User: The target is an archaeal MoaD/ThiS family protein.

Target sequence: MTMRVTIVHGGENILHDCEEGLTIREILDMIEIHPSTVLAVHDGVIVPHDSQLNGDVTLELITVSSGG

Starting minibinder sequence: SRRAVTRRLINLLREYLEEAKNASPEEIDEVFERFINDIIRIARENGKDPEPPPLPAGVETPEEMMKALLNVLQEMIEKYLSQ

Predicted starting complex, target first:
């Protein structure tokens, strides 16, 4: 049971194939984006990092903190 | 609209994350209280009446504070502002 999560970040698309049921936080860790620097937005709504994804989805990542 | 609320919440979070970089340990609880109150104000403007969550415990560093700010916002969105 796999899903494709398309991550839109900084004008780039990252296609990530993974198991269904992973949280956004787990996916961010896998693609090496610090969860503390971004919010995930789906369909114009912030989706919490601990939300589970259970199918193909496109998430926009909005940078909220630069690692300074 | 939900997009306008999202923009306000993102902007609010960015302001408080910047403040967290320079907050002293003595300021931590006051910063969280203000952040929570600002989120509650936005929620009330959108027809919700949230209860204030407890303040995060054990927050001592700016990095811990920034993570806690994100966590508080995301929990309050999930409970009160998801439509």
């Amino acid at each position: 049971m796999t899903m494709r999560v398309t991550i839109v970040h900084g004008g780039e698309n990252i296609l990530h194939d993974c198991e269904e049921g992973l949280t956004i936080r787990e996916i961010l860790d896998m693609i090496e984006i610090h969860p503390s620097t971004v919010l995930a937005v789906h369909d114009g709504v912030i989706v919490p990092h601990d939300s589970q994804l259970n199918g193909d989805v496109t998430l926009e990542l909005i940078t909220v903190s630069s690692g300074g | 609209s939900r997009r306008a609320v999202t923009r306000r919440l993102i902007n609010l979070l960015r302001e408080y994350l910047e403040e967290a970089k320079n907050a002293s340990p003595e300021e931590i609880d006051e910063v969280f209280e203000r952040f929570i109150n600002d989120i509650i104000r936005i929620a009330r403007e959108n027809g919700k009446d949230p209860e204030p969550p407890p303040l995060p415990a054990g927050v001592e560093t700016p990095e811990e504070m920034m993570k806690a700010l994100l966590n508080v916002l995301q929990e309050m969105i999930e409970k009160y502002l998801s439509q």

All structures and effects on binding here are computed predictions, plausible but not measured.

The first mutant has phenylalanine in place of the binder's Leu13, which sits on helix 1 against the target's Leu39 and Val64. Is this edit predicted to weaken binding?

Advisor: Yes, it is. Phe13 keeps the target's Val64 but loses Leu39, as does the binder's Gln74. The binder's Thr6 and Met66 pick up the target's Val41 and Ser36, respectively. The rigid ring is probably too bulky for leucine's place and shifts the surrounding packing. The starting sequence remains the working design.

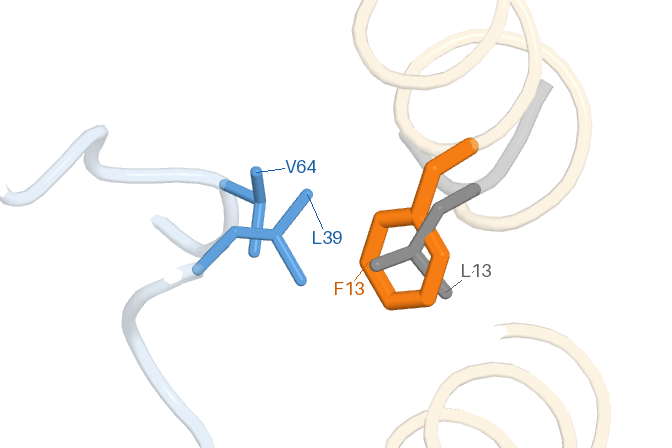
Phenylalanine in place of Leu13 beside the target's Leu39 and Val64, with the old side chain gray, the new one orange and target residues blue. The close-ups each come from a single predicted structure, whose polar contacts are dashed; a bond that most other predictions lack is treated as absent in the text.

User: The binder's Gln74, on helix 3, lies against the target's Leu39, Pro48 and His49 and hydrogen-bonds to His49. Give me a call on tryptophan in its place: keep, cut, or indifferent?

Advisor: Cut; predicted binding worsens greatly. The mutant has no reliable placement on the target, so its contacts can't be read. A large indole likely cannot reproduce the fit and hydrogen bond of a slender amide.

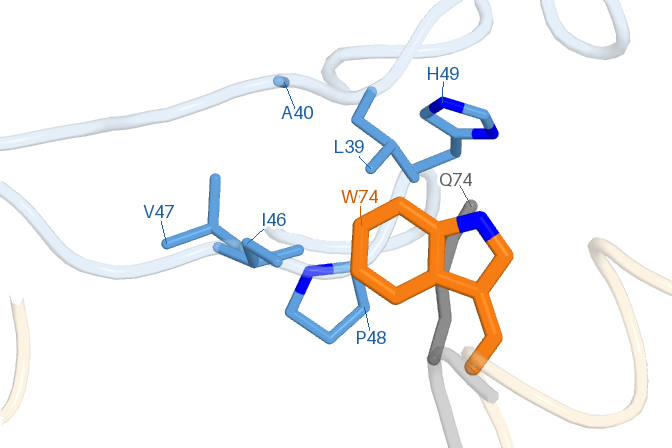
Tryptophan in place of Gln74, with target residues including Leu39, Pro48 and His49.

User: The binder's Pro25, on helix 2, has no consistent contact with the target. Is the mutant with leucine there expected to be a stronger binder?

Advisor: No, it's predicted to be weaker. Leu25 makes no lasting contact either, yet the interface shifts. The binder's Arg3 and Thr6 gain contacts at the target's Asp43 and Gly44, while contacts with the target's Pro48, Thr63 and Val64 are lost. Removing proline's backbone constraint may alter how the helices sit, but no contact at this position explains the result.

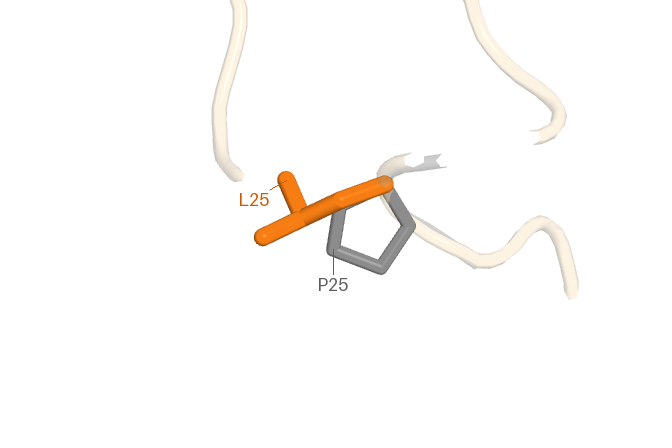
Leucine in place of Pro25, with the old binder laid onto the new pose and no target residue near enough to draw.

User: The binder's Ile77, on helix 3, rests on the target's Ile46. Does leucine in its place weaken predicted binding?

Advisor: Yes, it does, and the modelled docking becomes uncertain. Leucine is the same size as isoleucine but branches farther from the backbone, which suggests that shape matters here as well as hydrophobicity.

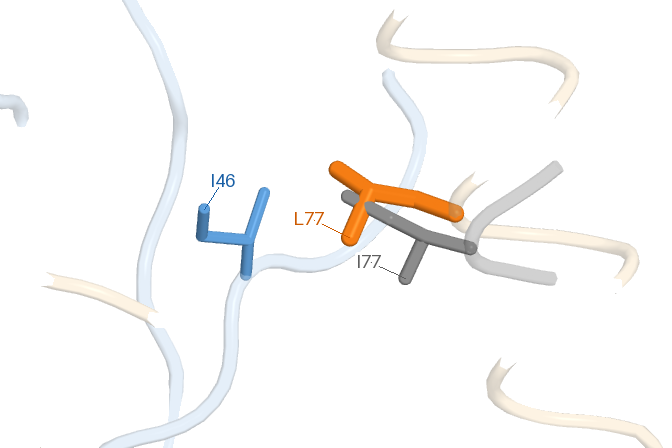
Leucine in place of Ile77, beside the target's Ile46.

User: Give me a call on glutamate in place of the binder's Gln74, the hydrogen-bond partner of the target's His49: keep, cut, or indifferent?

Advisor: Cut; computed binding is far worse, and no dependable bound arrangement emerges. Glutamate has nearly glutamine's shape, but its side chain is charged and cannot donate a hydrogen bond. Either difference could be costly against the target's Leu39, Pro48 and His49.

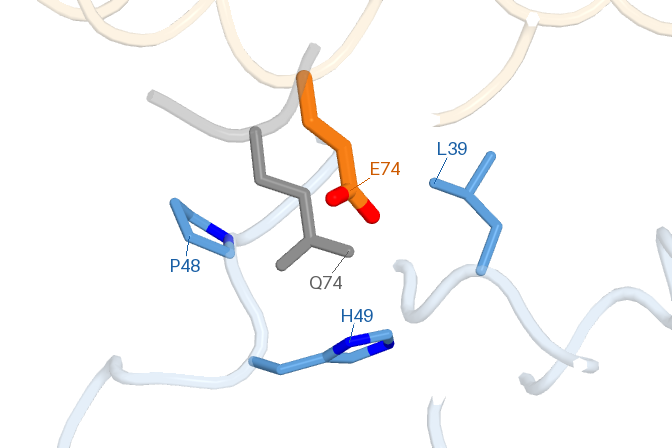
Glutamate in place of Gln74, with the target's Leu39, Pro48 and His49.

User: Is the mutant with valine in place of the binder's Ile77, which meets the target's Ile46, a stronger binder in the predictions?

Advisor: No, it's predicted to be weaker, so isoleucine stays. Val77 still reaches the target's Ile46, but the contacts of helix 1 change. The binder's Arg3 and Thr6 gain contacts along the target's Asp43 to Val45, while its Leu13 leaves the target's Leu39 and Val64 and its Arg14 loses a hydrogen bond to the target's Thr63 backbone. Those losses may account for the decline in this setting.

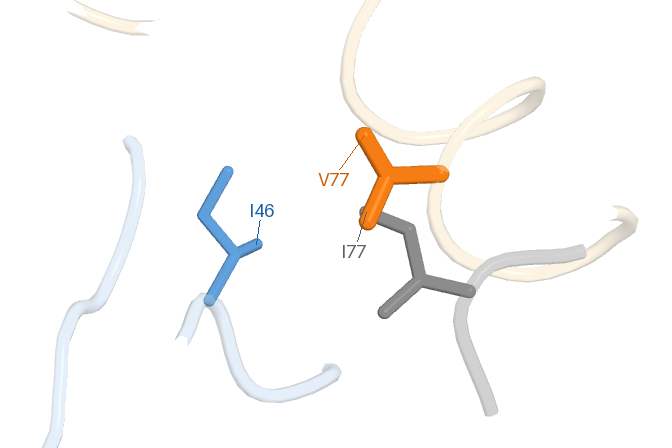
Valine in place of Ile77, beside the target's Ile46.

User: The binder's Lys21, on helix 1, only grazes the target's Ser66. Does threonine in its place weaken modelled binding?

Advisor: Yes, it does. Thr21 has no persistent target contact, and the binder's Gln74 slips off the target's Leu39. These small changes explain little, though threonine's lower preference for helices might contribute.

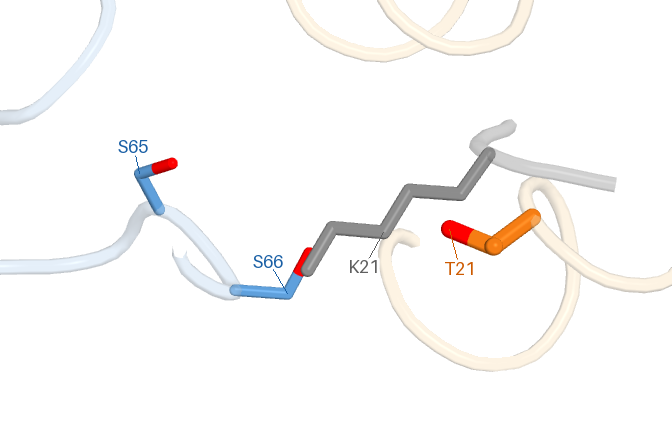
Threonine in place of Lys21, with the target's Ser65 and Ser66.

User: The binder's Arg2, early in helix 1, lies against the target's Asp43 and Val45, forming a salt bridge with Asp43 and a hydrogen bond to its backbone. Serine in its place: keep, cut, or indifferent?

Advisor: Cut; predicted binding drops sharply, and the binder's position is left unresolved. Serine is short and neutral, so it presumably lacks both the reach and the charge to engage this target loop.

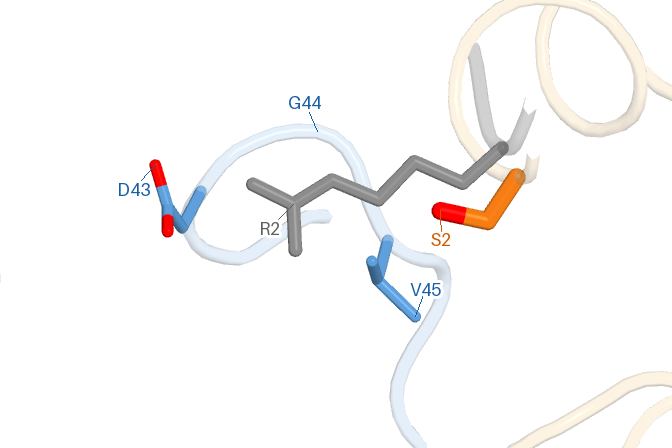
Serine in place of Arg2, with the target's Asp43, Gly44 and Val45.

User: The binder's Ile10, on helix 1, presses against Ile62 on a target strand. Is the mutant with valine there predicted to bind more strongly?

Advisor: No, it's modelled as a weaker binder, without a trustworthy docking geometry. Valine is one carbon smaller, and this working design may have little hydrophobic contact to spare.

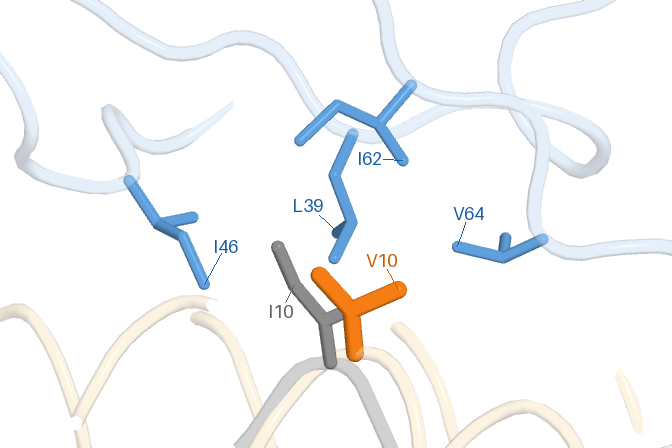
Valine in place of Ile10, with the target's Leu39, Ile46, Ile62 and Val64.

User: Does histidine in place of the binder's Arg2, the salt-bridge partner of the target's Asp43, weaken predicted binding?

Advisor: Yes, by a large margin, and the complex is too uncertain for its contacts to be described. Histidine is bigger than serine but still shorter than arginine and mostly neutral. Together, these mutants suggest a need for length, positive charge or both.

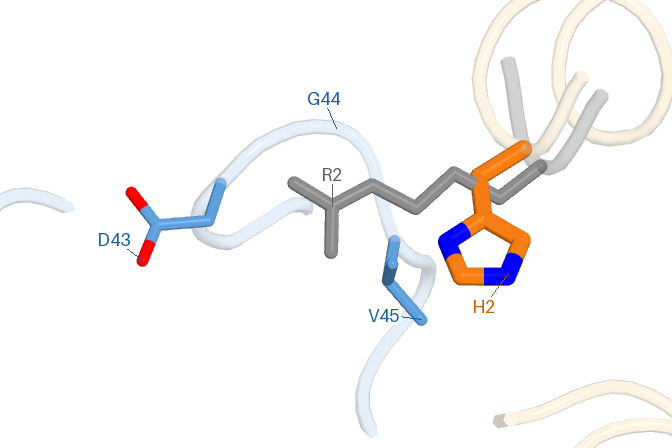
Histidine in place of Arg2, with the target's Asp43, Gly44 and Val45.

User: The binder's Leu70, on helix 3, touches the target's Ser36 and Leu39. Give me a call on arginine in its place: keep, cut, or indifferent?

Advisor: Cut; expected binding is much worse, with no clear seat for the binder on the target. A likely cause is the cost of pushing a long, charged side chain into the nonpolar packing around the target's Leu39.

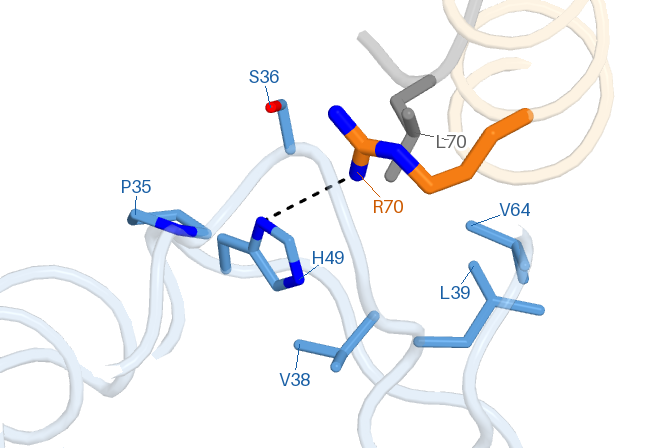
Arginine in place of Leu70, with target residues including Ser36 and Leu39.

User: The binder's Glu78, on helix 3, leans on the target's Pro48. Is the mutant with arginine there expected to be a stronger binder?

Advisor: Yes, it's predicted to be far stronger, and it becomes the working design. Arg78 keeps the Pro48 contact and adds a salt bridge to the target's Asp50. Reversing the charge probably suits this acidic part of the loop, even though the binder's Glu75 now also lies near that aspartate, where their like charges may repel.

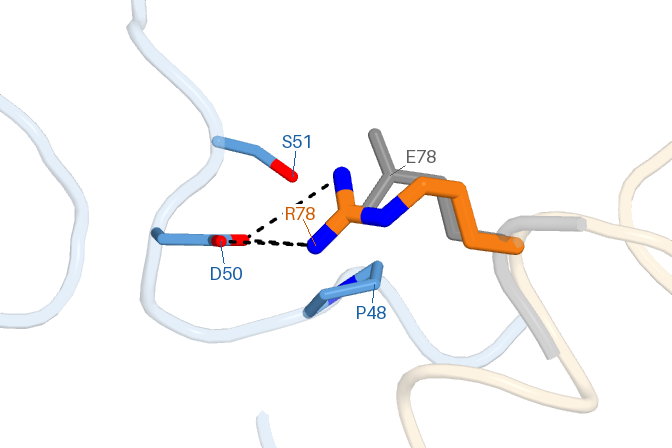
Arginine in place of Glu78, with the target's Pro48, Asp50 and Ser51.

User: In this working design, the binder's Lys67 on helix 3 just brushes the target's Ser36. Does aspartate in its place weaken computed binding?

Advisor: Yes, it does. Asp67 makes the same faint contact, so the contacts offer no explanation. Aspartate is a poor helix former, and extra negative charge may be unwelcome against an acidic target.

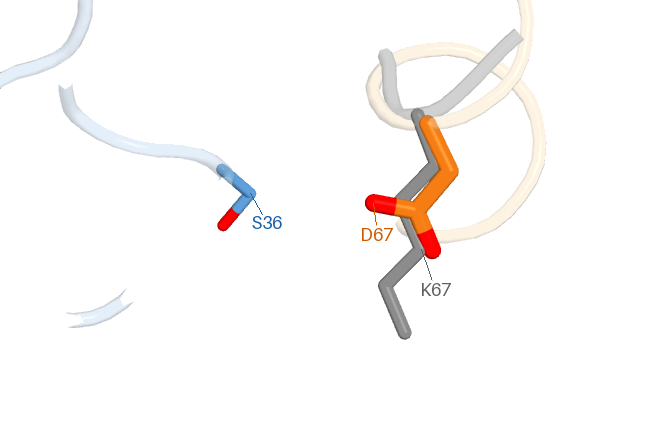
Aspartate in place of Lys67, near the target's Ser36.

User: The binder's Glu15, on helix 1, has no regular partner on the target. What's the call on lysine in its place: keep, cut, or indifferent?

Advisor: Indifferent; predicted binding is about flat, and Glu15 stays. Lys15 finds no partner either, suggesting that added positive charge does little unless it is placed near an acidic target residue.

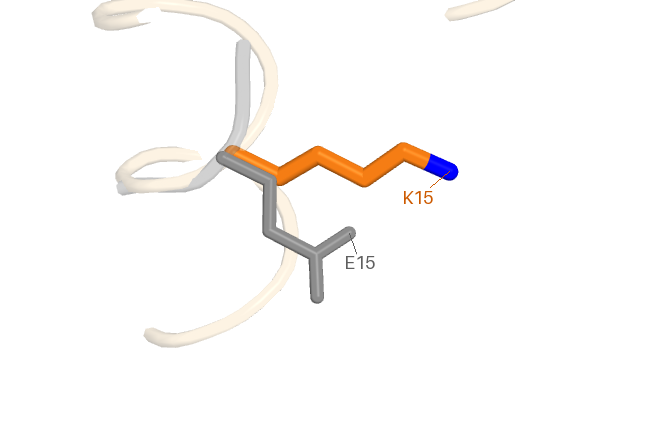
Lysine in place of Glu15, with no target residue near enough to draw.

User: With Arg78 present, the binder's Leu13 still sits against the target's Leu39 and Val64. Is the mutant with phenylalanine there now predicted to be stronger?

Advisor: No, it's a much weaker binder in the predictions. Phe13 touches both target residues this time, and the binder's Thr6 and Met66 gain contacts. However, the binder's Leu17, Leu70 and Gln74 lose the target's Val64, Ser36 and Leu39, respectively. In both backgrounds, the ring seems to fit at its neighbours' expense.

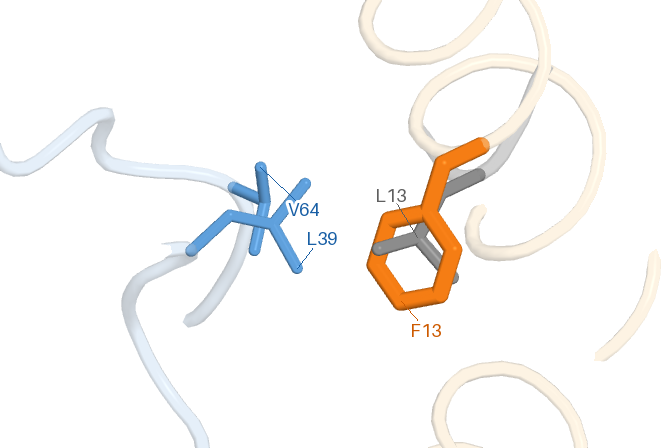
Phenylalanine in place of Leu13, beside the target's Leu39 and Val64.

User: And does valine in place of the binder's Ile77, still resting on the target's Ile46, weaken predicted binding alongside Arg78?

Advisor: No, it's predicted to strengthen it, so Val77 joins Arg78 in the working design. Valine keeps the Ile46 contact, and this time helix 1 loses nothing. Perhaps the neighbouring salt bridge steadies the binder enough to accept a smaller side chain, though the contacts don't show why it is an improvement. The same edit can have opposite effects in different backgrounds.

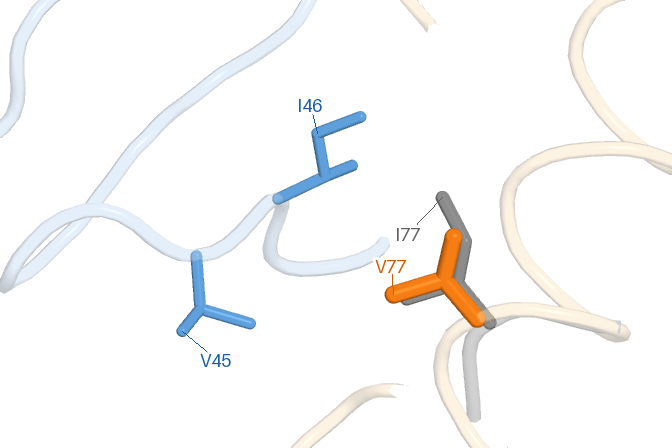
Valine in place of Ile77, with the target's Val45 and Ile46.

User: On that working design, give me a call on valine in place of the binder's Ile10, which touches the target's Ile62: keep, cut, or indifferent?

Advisor: Indifferent; modelled binding is about the same, so Ile10 is retained. Val10 still reaches the target's Ile62. With Val77 and Arg78 present, the interface may have enough support to tolerate a trim that the starting design does not.

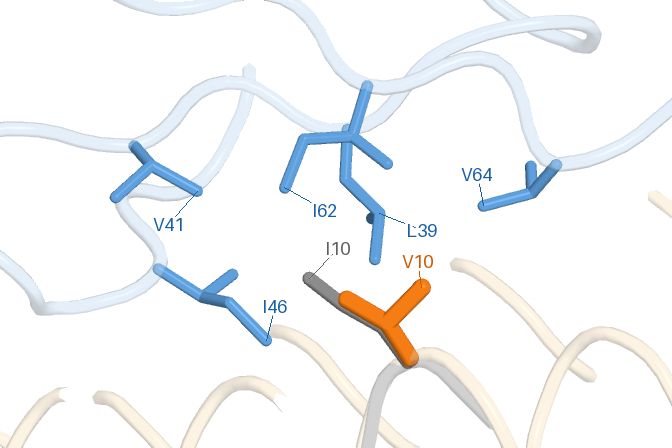
Valine in place of Ile10, with target residues including Leu39, Ile46 and Ile62.

User: The binder's Gln74 here touches the target's Leu39, Pro48 and His49 and hydrogen-bonds to the His49 backbone. Is the mutant with glutamate there expected to be stronger than the working design?

Advisor: No, it's predicted to be weaker, and glutamine stays. Glu74 holds only the target's Pro48, although the binder's Leu70 gains contact with the target's Leu39. The lost hydrogen bond and packing support the idea that this site prefers a neutral amide.

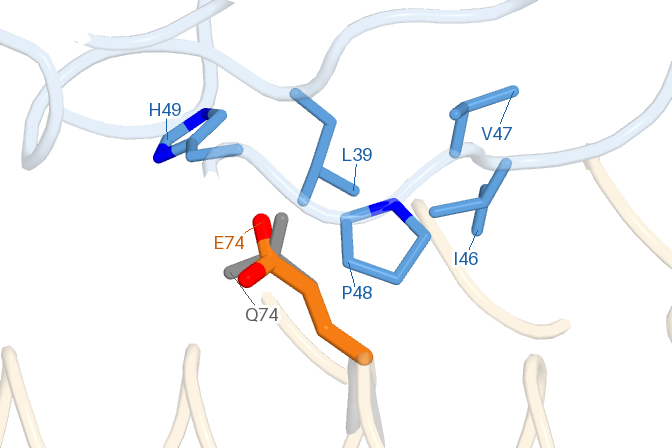
Glutamate in place of Gln74, with target residues including Leu39, Pro48 and His49.

User: Which design comes out best overall?

Advisor: The one with valine in place of Ile77 and arginine in place of Glu78. It is predicted to bind far better than the start, and its interface is modelled with confidence.

Final sequence: SRRAVTRRLINLLREYLEEAKNASPEEIDEVFERFINDIIRIARENGKDPEPPPLPAGVETPEEMMKALLNVLQEMVRKYLSQ

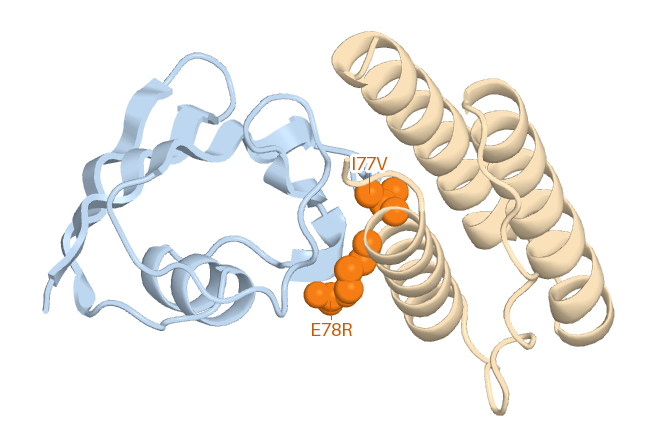
The whole final complex, with the target pale blue, the binder pale orange and the binder's Val77 and Arg78 side chains as orange spheres.

User: What does this target want from a binder?

Advisor: The predictions favor two helices laying compact aliphatic side chains over the target's Leu39, Ile46, Ile62 and Val64. On the binder's helix 1, Leu9, Ile10, Leu13 and Leu17 do that work, while Thr6 and Arg14 hydrogen-bond to the target backbone at Gly44 and Thr63. Arginine is favored over serine or histidine at binder position 2, although in the final model it touches only the target's Val45, so its salt bridge may not be the whole reason.

On helix 3, the predictions favor leucine at 70, glutamine at 74 to bond with the target's His49, and arginine at 78 to pair with the target's Asp50, which gives the largest computed gain. Position 77 suits a side chain branched next to the backbone, with valine ahead of isoleucine only once Arg78 is present.

They disfavor aromatic bulk at binder positions 13 and 74, arginine at 70, leucine at 77, and acidic residues at 67 and 74. They also favor keeping the binder's Lys21 and Pro25, despite how little either touches the target.